Engineer: The surface this nanobody covers on adenosylcobinamide kinase from Bacillales is a helix face and the neighbouring strands near the target's C-terminus.

The target sequence is: MVRGTLTFISGGVRSGKTGFAEEWLMNQSCSRLIYLATGVANDSEMEQRIKRHQQDRKDYKNNWLTIEQPRQIEEVLPSIQPGDGVLIDCITTWLANELYEGWAMDDPCFKRENCMHEKERRFHETISSLLKNGTTVVVISNEVLDEPISKIPDVVIYQQWLGMLHQWLVKESDYAYELTYGLAKKWK

The starting binder is: QVQLVESGGGLVQPGGSLRLSCAASGFTFSKYAMNWVRQPPGKGLEWVSGIDAKGGTKTYADSVEGRFTIIRDNDKKMVYLQMTSLKTEDTAVYYCAREYNPSGSVGSGYPIVEGQGTQVTVSS

Structure prediction before any mutation:
């Protein structure tokens, strides 16, 4: 069984990272392309990306399937088949969604012991499972700038978890790119 | 497999000239548009110039137009950047970059920076 590949793509807003990721995947020999949207409905940029993908399904050889999964990425595993290409857009938003899970009950995940550790473990296992089953996986993240030190505790926690997640993704990826205004720097 | 090796950088005074070279291997060079991209100190990547696969169309960033000339030699698999009237703001690491897809046209895809680059320093 041929192991799938992991590609990590980072970049800031309007860097072209989503377009690059889509083009990269369409140039792979994937049987089906899946756009996994982690954004919430009130994100107008995410809504425009979802609408564009739905229109692109009508116009392109490779039909994209859109799955909206703001949290609990492991739940998509039963929908994924060997030979699929999966674009996760984006892990930055996913992390925020998981970190604040439980907010409405004044019990967000970042305040609960071991909560984020378990969510991270499940994320790692989900990516590993996809790769073991021959899936081509692309993960998009917003560029983490030299961060101003935040005094708000949950922002600091987010920055720390995002840093660890990025380190893991770079280490485990077969390819890594950084996008800056339509220019790609290949790290690996 | 794809290799792009930049050279020709150095220290030069304002108003000076340099010619950068890029040796390409590991792909069918003549099918790809090629670009020069630079990274000024402490800043992100900045597109400088592009040339189509046949060499007939050349494009430049506003900041370098009239001062820089991009040239390619498909027989030798080389790209050059002739720089004149250099300014301190031209100080950067310069990279050559291949377009991701073999479309042959500049600006239709994503230039990929893969090489180590060559340092250009413009200083009194």
């Amino acid at each position: 069984m041929v192991r799938g590949t992991l590609t990590f793509i980072s970049g800031g807003v309007r860097s072209g990272k989503t377009g690059f990721a889509e083009e990269w995947l369409m140039n792979q020999s994937c049987s089906r392309l899946i756009y996994l949207a982690t954004g919430v409905a009130n994100d107008s940029e995410m809504e425009q990306r979802i609408k564009r993908h739905q229109q692109d399904r009508k116009d392109y050889k490779n039909n994209w399937l859109t799955i909206e999964q703001p949290r609990q990425i492991e739940e998509v595993l039963p929908s994924i088949q060997p030979g699929d290409g999966v674009l996760i857009d984006c892990i930055t938003t996913w992390l925020a969604n998981e970190l604040y899970e439980g907010w409405a009950m004044d019990d967000p995940c970042f305040k609960r012991e071991n909560c984020m550790h378990e969510k991270e473990r499940r994320f790692h296992e989900t990516i590993s499972s996809l790769l073991k089953n021959g899936t081509t996986v692309v993960v998009i993240s917003n560029e983490v700038l030299d961060e101003p030190i935040s005094k708000i505790p949950d922002v600091v926690i987010y920055q720390q978890w995002l840093g660890m997640l990025h380190q893991w993704l770079v280490k485990e990826s077969d390819y890594a790119y950084e996008l800056t205004y339509g220019l790609a720097k290949k790290w690996k | 497999q794809v290799q792009l090796v930049e050279s020709g950088g150095g220290l030069v005074q304002p108003g000076g000239s340099l010619r950068l070279s890029c040796a390409a291997s590991g792909f069918t060079f003549s099918k790809y548009a090629m670009n020069w991209v630079r990274q000024p100190p402490g800043k992100g990547l900045e597109w400088v110039s592009g040339i189509d696969a046949k060499g007939g169309t050349k494009t430049y960033a506003d900041s370098v137009e009239g001062r820089f000339t991009i040239i390619r030699d498909n027989d030798k698999k080389m790209v050059y950047l002739q720089m004149t009237s250099l300014k301190t703001e031209d100080t950067a690491v310069y990279y050559c970059a291949r377009e991701y897809n073999p479309s042959g046209s500049v600006g239709s895809g994503y230039p990929i920076v893969e090489g180590q680059g060559t340092q250009v320093t413009v200083s009194s």

Analyst: Structures and binding effects here are all computed, not measured. Numbering runs sequentially along each chain, without an antibody scheme.

Engineer: Binder Tyr100 rests against target Phe20, Glu23, Trp24 and Asn27 on the helix, while binder Val113 forms backbone hydrogen bonds with target strand residues Ala184 and Lys186. Would tyrosine 100 to aspartate with valine 113 to glutamate hurt binding?

Analyst: Yes, it's predicted to hurt badly. No reliable binding pose emerges. Aspartate beside the target's Glu23 may be repelled, but either swap could be responsible.

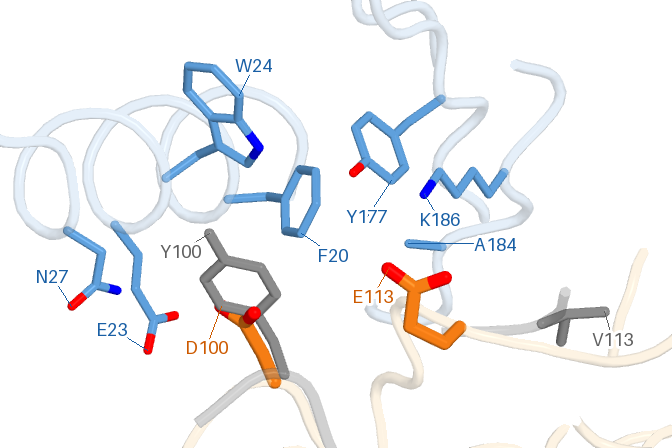
Binder Asp100 and Glu113 overlaid near target Phe20, Glu23 and Lys186, with old side chains gray, new ones orange and target residues blue. Throughout, dashed lines are the polar contacts of just the one model drawn; the text follows the consensus of the predictions, so the two can differ.

Engineer: Binder Tyr110 touches target Gly16, Gly19, Phe20, Glu23, Leu179 and Gly182. Binder Pro111 meets target Leu183 and pairs backbones with Ala184. Would tyrosine 110 to methionine plus proline 111 to isoleucine be a step backward?

Analyst: Yes, predicted binding worsens sharply. The binder has no clear placement, perhaps because a broad ring and a rigid proline disappear together.

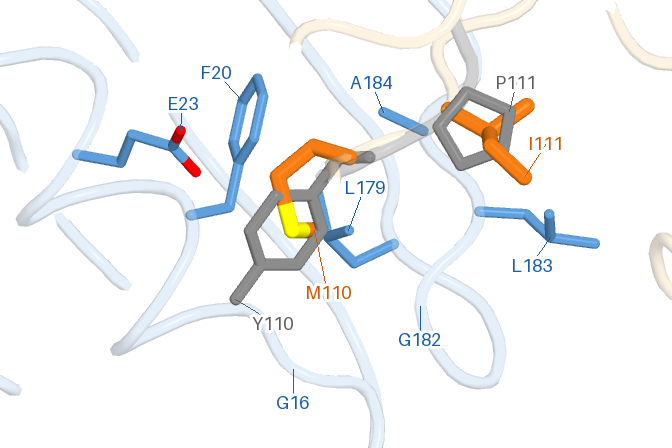
The swaps to Met110 and Ile111, overlaid near target Phe20 and Leu183.

Engineer: Binder Tyr110 also hydrogen-bonds to the backbone of target Phe20. Would tyrosine 110 to tryptophan alone bind weaker than the running best, or stronger?

Analyst: Probably neither; the predictions are roughly equal, so tyrosine stays. Tryptophan loses that bond and the target Gly16 contact but keeps the rest, suggesting that aromatic packing matters more than the hydroxyl.

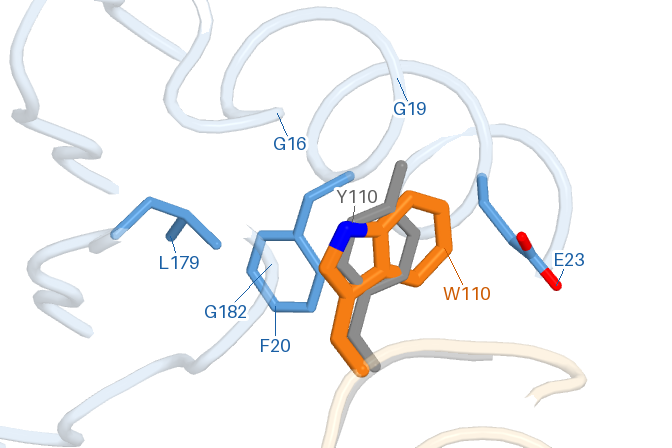
The swap to Trp110, beside target Gly19, Phe20 and Glu23.

Engineer: Both binder tyrosines, Tyr100 and Tyr110, lean on the target helix. Can I order tyrosine 100 to tryptophan with tyrosine 110 to glutamine without losing binding?

Analyst: No, expect a large drop. No dependable pose remains. Glutamine may cover too little surface, or tryptophan may crowd the helix.

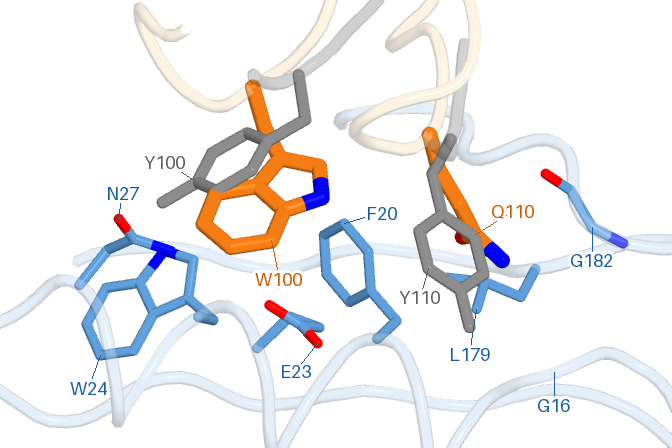
The swaps to Trp100 and Gln110, with target Phe20, Trp24 and Leu179.

Engineer: At those same helix contacts, say whether tyrosine 100 to glutamate with tyrosine 110 to asparagine hurts or helps.

Analyst: It hurts greatly in the prediction, leaving the docking uncertain. Two polar side chains are probably poor partners for the target's aromatic Phe20 and Trp24.

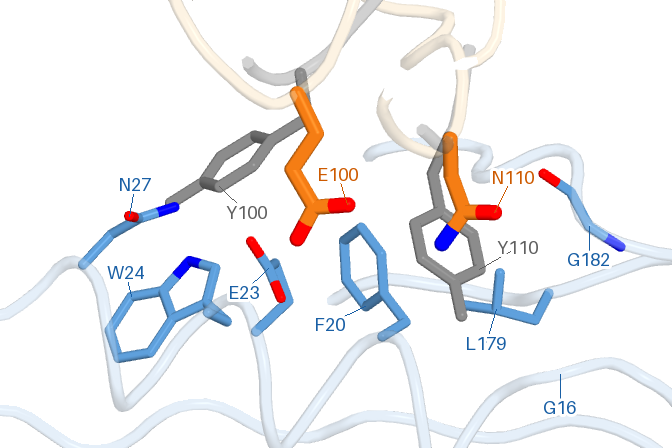
The swaps to Glu100 and Asn110, with target Phe20, Glu23 and Trp24.

Engineer: Binder Asn101 hydrogen-bonds to target Glu23 and Asn27 and presses against that glutamate; binder Ser108 has no lasting contact. Describe the affinity change from asparagine 101 to serine with serine 108 to glycine.

Analyst: Predicted affinity rises, and both swaps enter the running best. Ser101 keeps both hydrogen bonds without the packing. A shorter polar group may fit more easily, or glycine may relax the loop; this step cannot separate them.

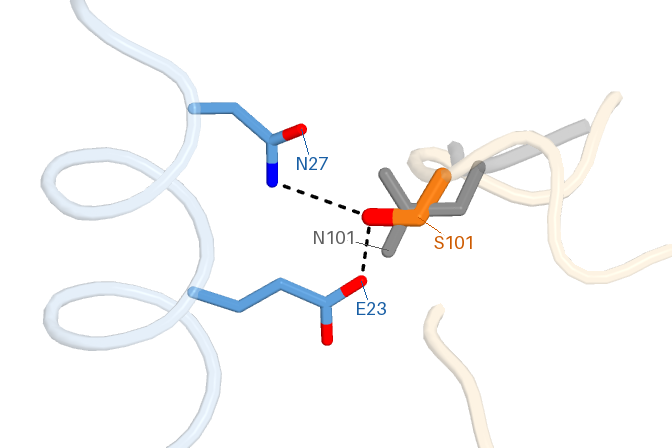
The swap to Ser101, beside target Glu23 and Asn27.

Engineer: Binder Pro111 and Val113 both pair with the target strand's backbone. Would proline 111 to arginine with valine 113 to tyrosine hurt how the binder sticks?

Analyst: Yes, it's predicted to hurt severely, with no convincing pose. Although those bonds use the backbone, larger side chains could disturb its alignment.

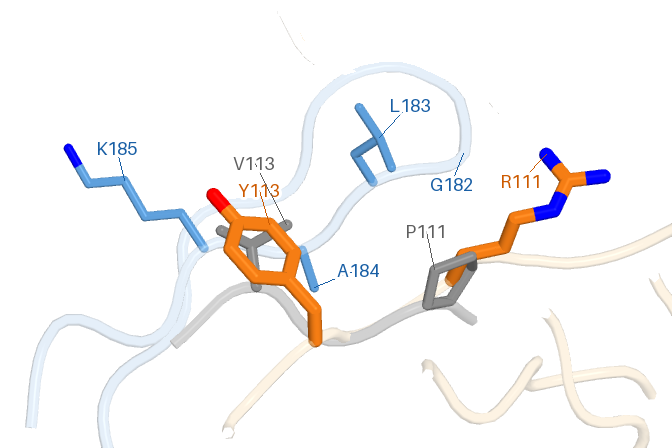
The swaps to Arg111 and Tyr113, with target Leu183, Ala184 and Lys185.

Engineer: Binder Pro111 lies against target Leu183, and binder Ile112 against target Phe20. Would proline 111 to tryptophan with isoleucine 112 to tyrosine be a setback?

Analyst: Yes, modelled binding is far worse. The complex is unresolved, possibly because two bulky rings cannot fit where helix and strand meet.

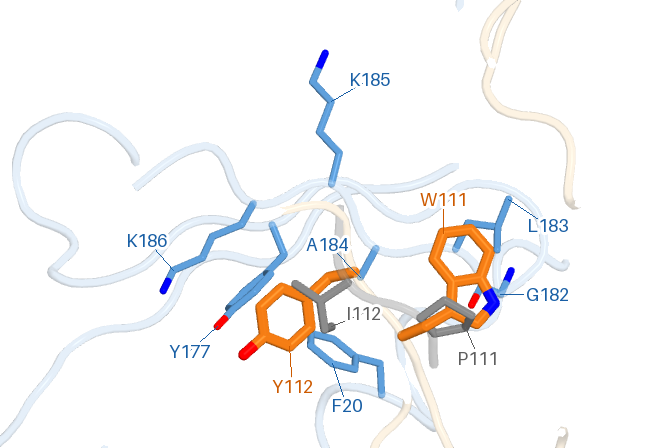
The swaps to Trp111 and Tyr112, overlaid near target Phe20, Tyr177 and Leu183.

Engineer: Binder Tyr110 bonds to the target helix, and Val113 to the strand. Is tyrosine 110 to phenylalanine with valine 113 to asparagine weaker or stronger than the running best?

Analyst: Much weaker, by prediction, with no trustworthy pose. Since tryptophan manages without the hydroxyl, I suspect asparagine, a poor strand former, though neither swap is isolated.

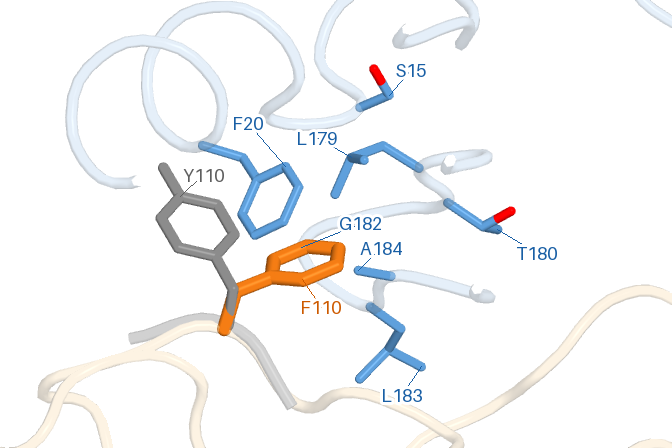
The swap to Phe110, overlaid near target Phe20, Leu179 and Gly182.

Engineer: At that same pair of helix and strand contacts, can I safely order tyrosine 110 to valine with valine 113 to tyrosine?

Analyst: No, computed binding drops steeply, and no firm placement appears. Valine probably cannot fill the ring's space, and the added tyrosine may also interfere.

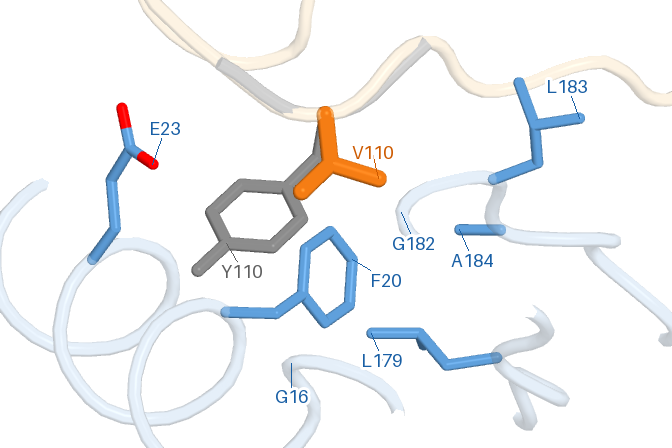
The swap to Val110, with target Gly16, Phe20 and Leu179.

Engineer: Again replacing the ring on the helix and the valine on the strand, say whether tyrosine 110 to alanine with valine 113 to aspartate hurts or helps.

Analyst: It's predicted to hurt. The binder adopts a different pose, its Ala110 touching target Thr92 and its Asp113 forming a salt bridge with target Arg49. These apparently fail to make up for the original contacts.

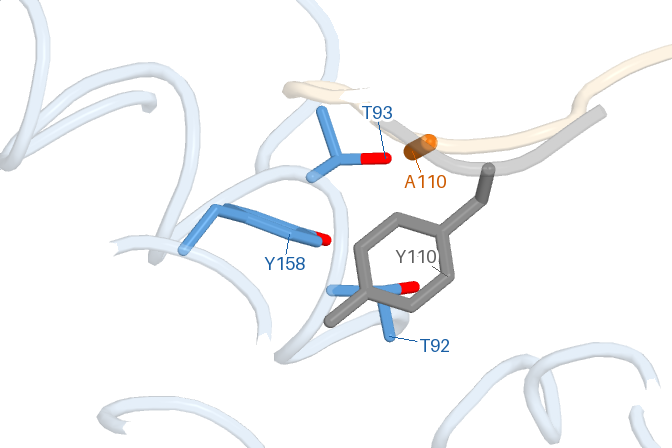
The swap to Ala110 near target Thr92, Thr93 and Tyr158, with the old binder overlaid on the new pose.

Engineer: Binder Gly109 only grazes target Gly182. How does affinity change with glycine 109 to tyrosine?

Analyst: Predicted affinity falls a long way, and the pose becomes uncertain. So slight a contact hardly explains that; the loop may need glycine's small size or backbone freedom.

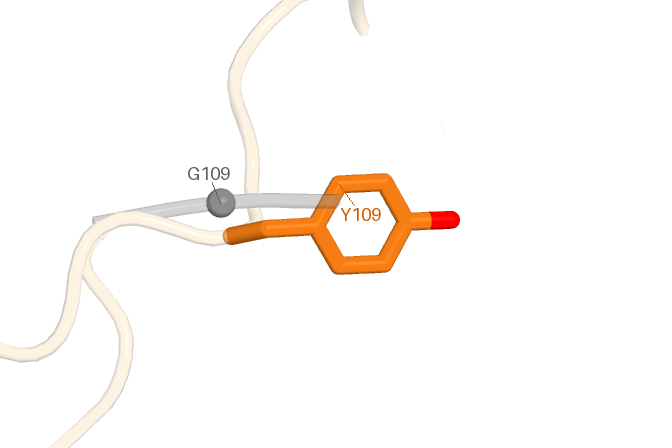
The swap to Tyr109, with no target residue close enough to draw.

Engineer: In the running best, binder Tyr100 adds hydrogen bonds to target Trp24 and Gln28, while Val113 still pairs with the strand. Would tyrosine 100 to aspartate with valine 113 to glutamate hurt in this background?

Analyst: Yes, it's again predicted to hurt badly, without a settled pose. The changed loop seemingly cannot offset two added acids and a missing ring.

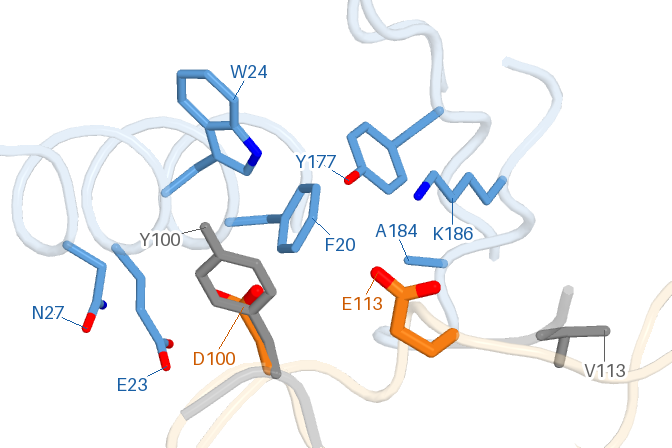
The swaps to Asp100 and Glu113, overlaid near target Glu23, Trp24 and Lys186.

Engineer: From those same helix and strand contacts, would tyrosine 100 to lysine with valine 113 to tryptophan be a step backward?

Analyst: Yes, a big one in predicted binding. No credible pose forms. Lysine may suit the aromatic patch poorly despite target Glu23 nearby, but tryptophan could equally be responsible.

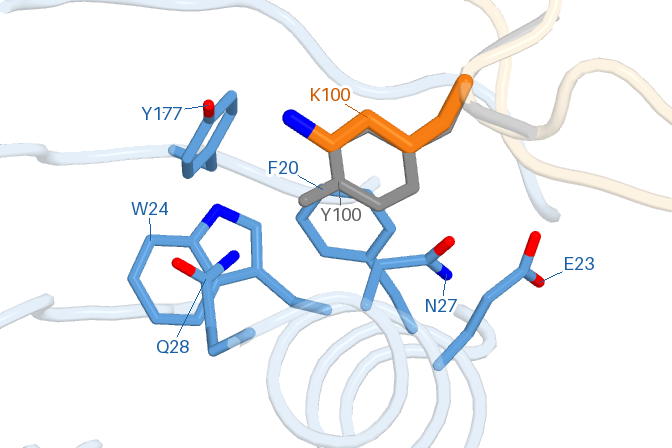
The swap to Lys100, overlaid near target Phe20, Glu23 and Trp24.

Engineer: Binder Tyr110 covers target Gly19 and Phe20, and binder Pro111 meets target Leu183. Would tyrosine 110 to phenylalanine with proline 111 to tyrosine bind weaker or stronger?

Analyst: Far weaker is the expectation, with no clear docking. Losing proline's rigidity would fit every swap at 111, although each comes with a second change.

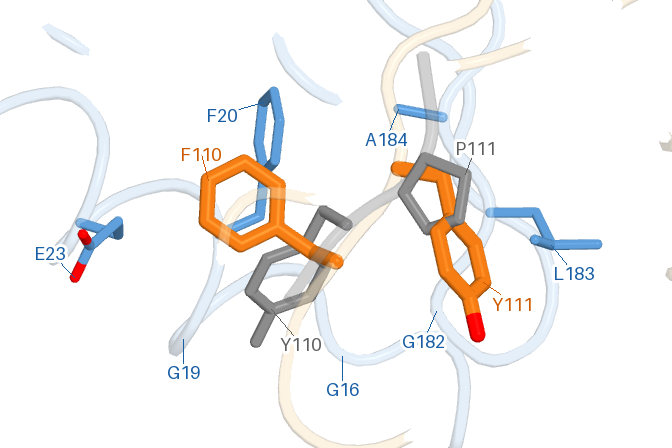
The swaps to Phe110 and Tyr111, with target Phe20, Leu183 and Ala184.

Engineer: Binder Val106 makes no consistent target contact. Can I order valine 106 to glycine without worrying about binding?

Analyst: Yes, binding is predicted to improve, and this becomes the running best. Gly106 has no stable contact either, but binder Gly108 gains a backbone hydrogen bond to target Glu23. Added flexibility may let the loop settle against the helix.

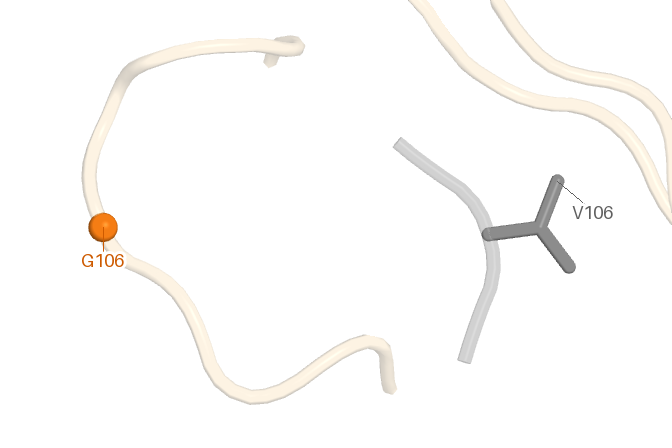
The swap to Gly106, with the old binder overlaid on the new pose and no target residue close enough to draw.

Engineer: Binder Tyr100 still sits on the helix, bonding to target Trp24 and Gln28; binder Gly104 has no regular target partner. Say whether tyrosine 100 to leucine with glycine 104 to threonine hurts or helps.

Analyst: It helps predicted binding, and both swaps carry forward. Leu100 nestles against target Phe20, Glu23 and Trp24, with a backbone hydrogen bond to Asn27. The tyrosine's bonds go, and binder Tyr110 loses target Leu179. Hydrophobic packing may suffice at 100, while Thr104, without lasting contact, could shape the loop. Neither earns sole credit.

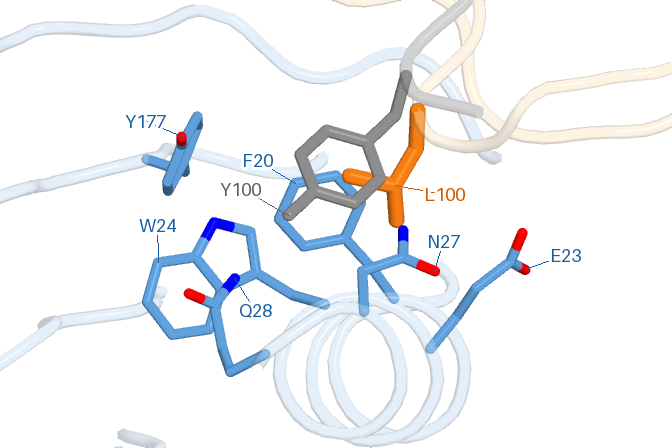
The swap to Leu100, beside target Phe20, Trp24 and Asn27.

Engineer: With binder Leu100 holding those four helix residues, describe the affinity change from leucine 100 to histidine.

Analyst: Predicted affinity falls sharply. His100 retains target Phe20 and Trp24 but loses Glu23 and Asn27, and binder Ser101 loses its bond to target Glu23. The small polar ring probably fits less well and shifts its neighbour.

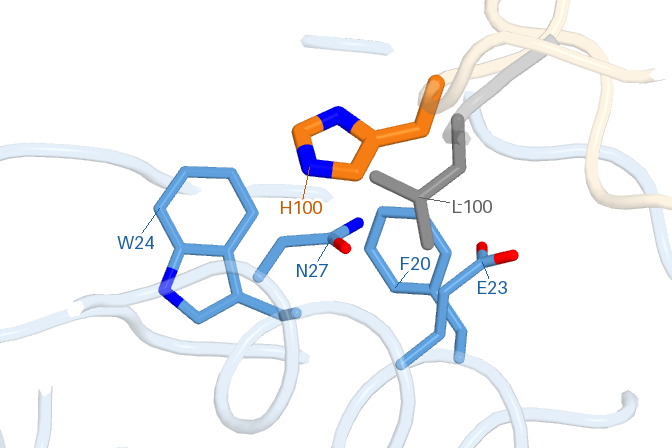
The swap to His100, with target Phe20, Glu23, Trp24 and Asn27.

Engineer: Which design comes out best overall?

Analyst: The one carrying Leu100, Ser101, Thr104, Gly106 and Gly108. It is predicted to bind far better than the start, with a confidently modelled interface.

Its sequence is: QVQLVESGGGLVQPGGSLRLSCAASGFTFSKYAMNWVRQPPGKGLEWVSGIDAKGGTKTYADSVEGRFTIIRDNDKKMVYLQMTSLKTEDTAVYYCARELSPSTSGGGGYPIVEGQGTQVTVSS

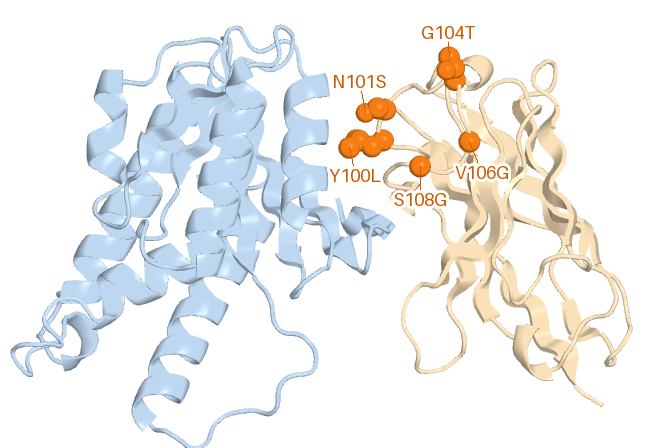
The whole final complex, with the target pale blue, the binder pale orange and side chains that differ from the start as orange spheres.

Engineer: What does this target want from a binder?

Analyst: Against the helix, the predictions favor a hydrophobic residue such as leucine at binder position 100, a small hydrogen-bonding one at 101, and tyrosine or tryptophan at 110. Glycines at 106 and 109, and possibly 108, appear to help the loop fit.

Along the strand, they favor keeping binder Pro111 and Val113 for backbone pairing. Binder Val37, Leu45 and Trp47 give target Leu183 hydrophobic company, binder Ile112 meets target Phe20 and Tyr177, and binder Glu114 forms a salt bridge with target Lys186, though none is varied alone. The predictions argue against histidine at 100 and tyrosine at 109 and, from paired swaps only, against charge at 100, non-aromatic residues at 110, and bulky or charged replacements from 111 to 113.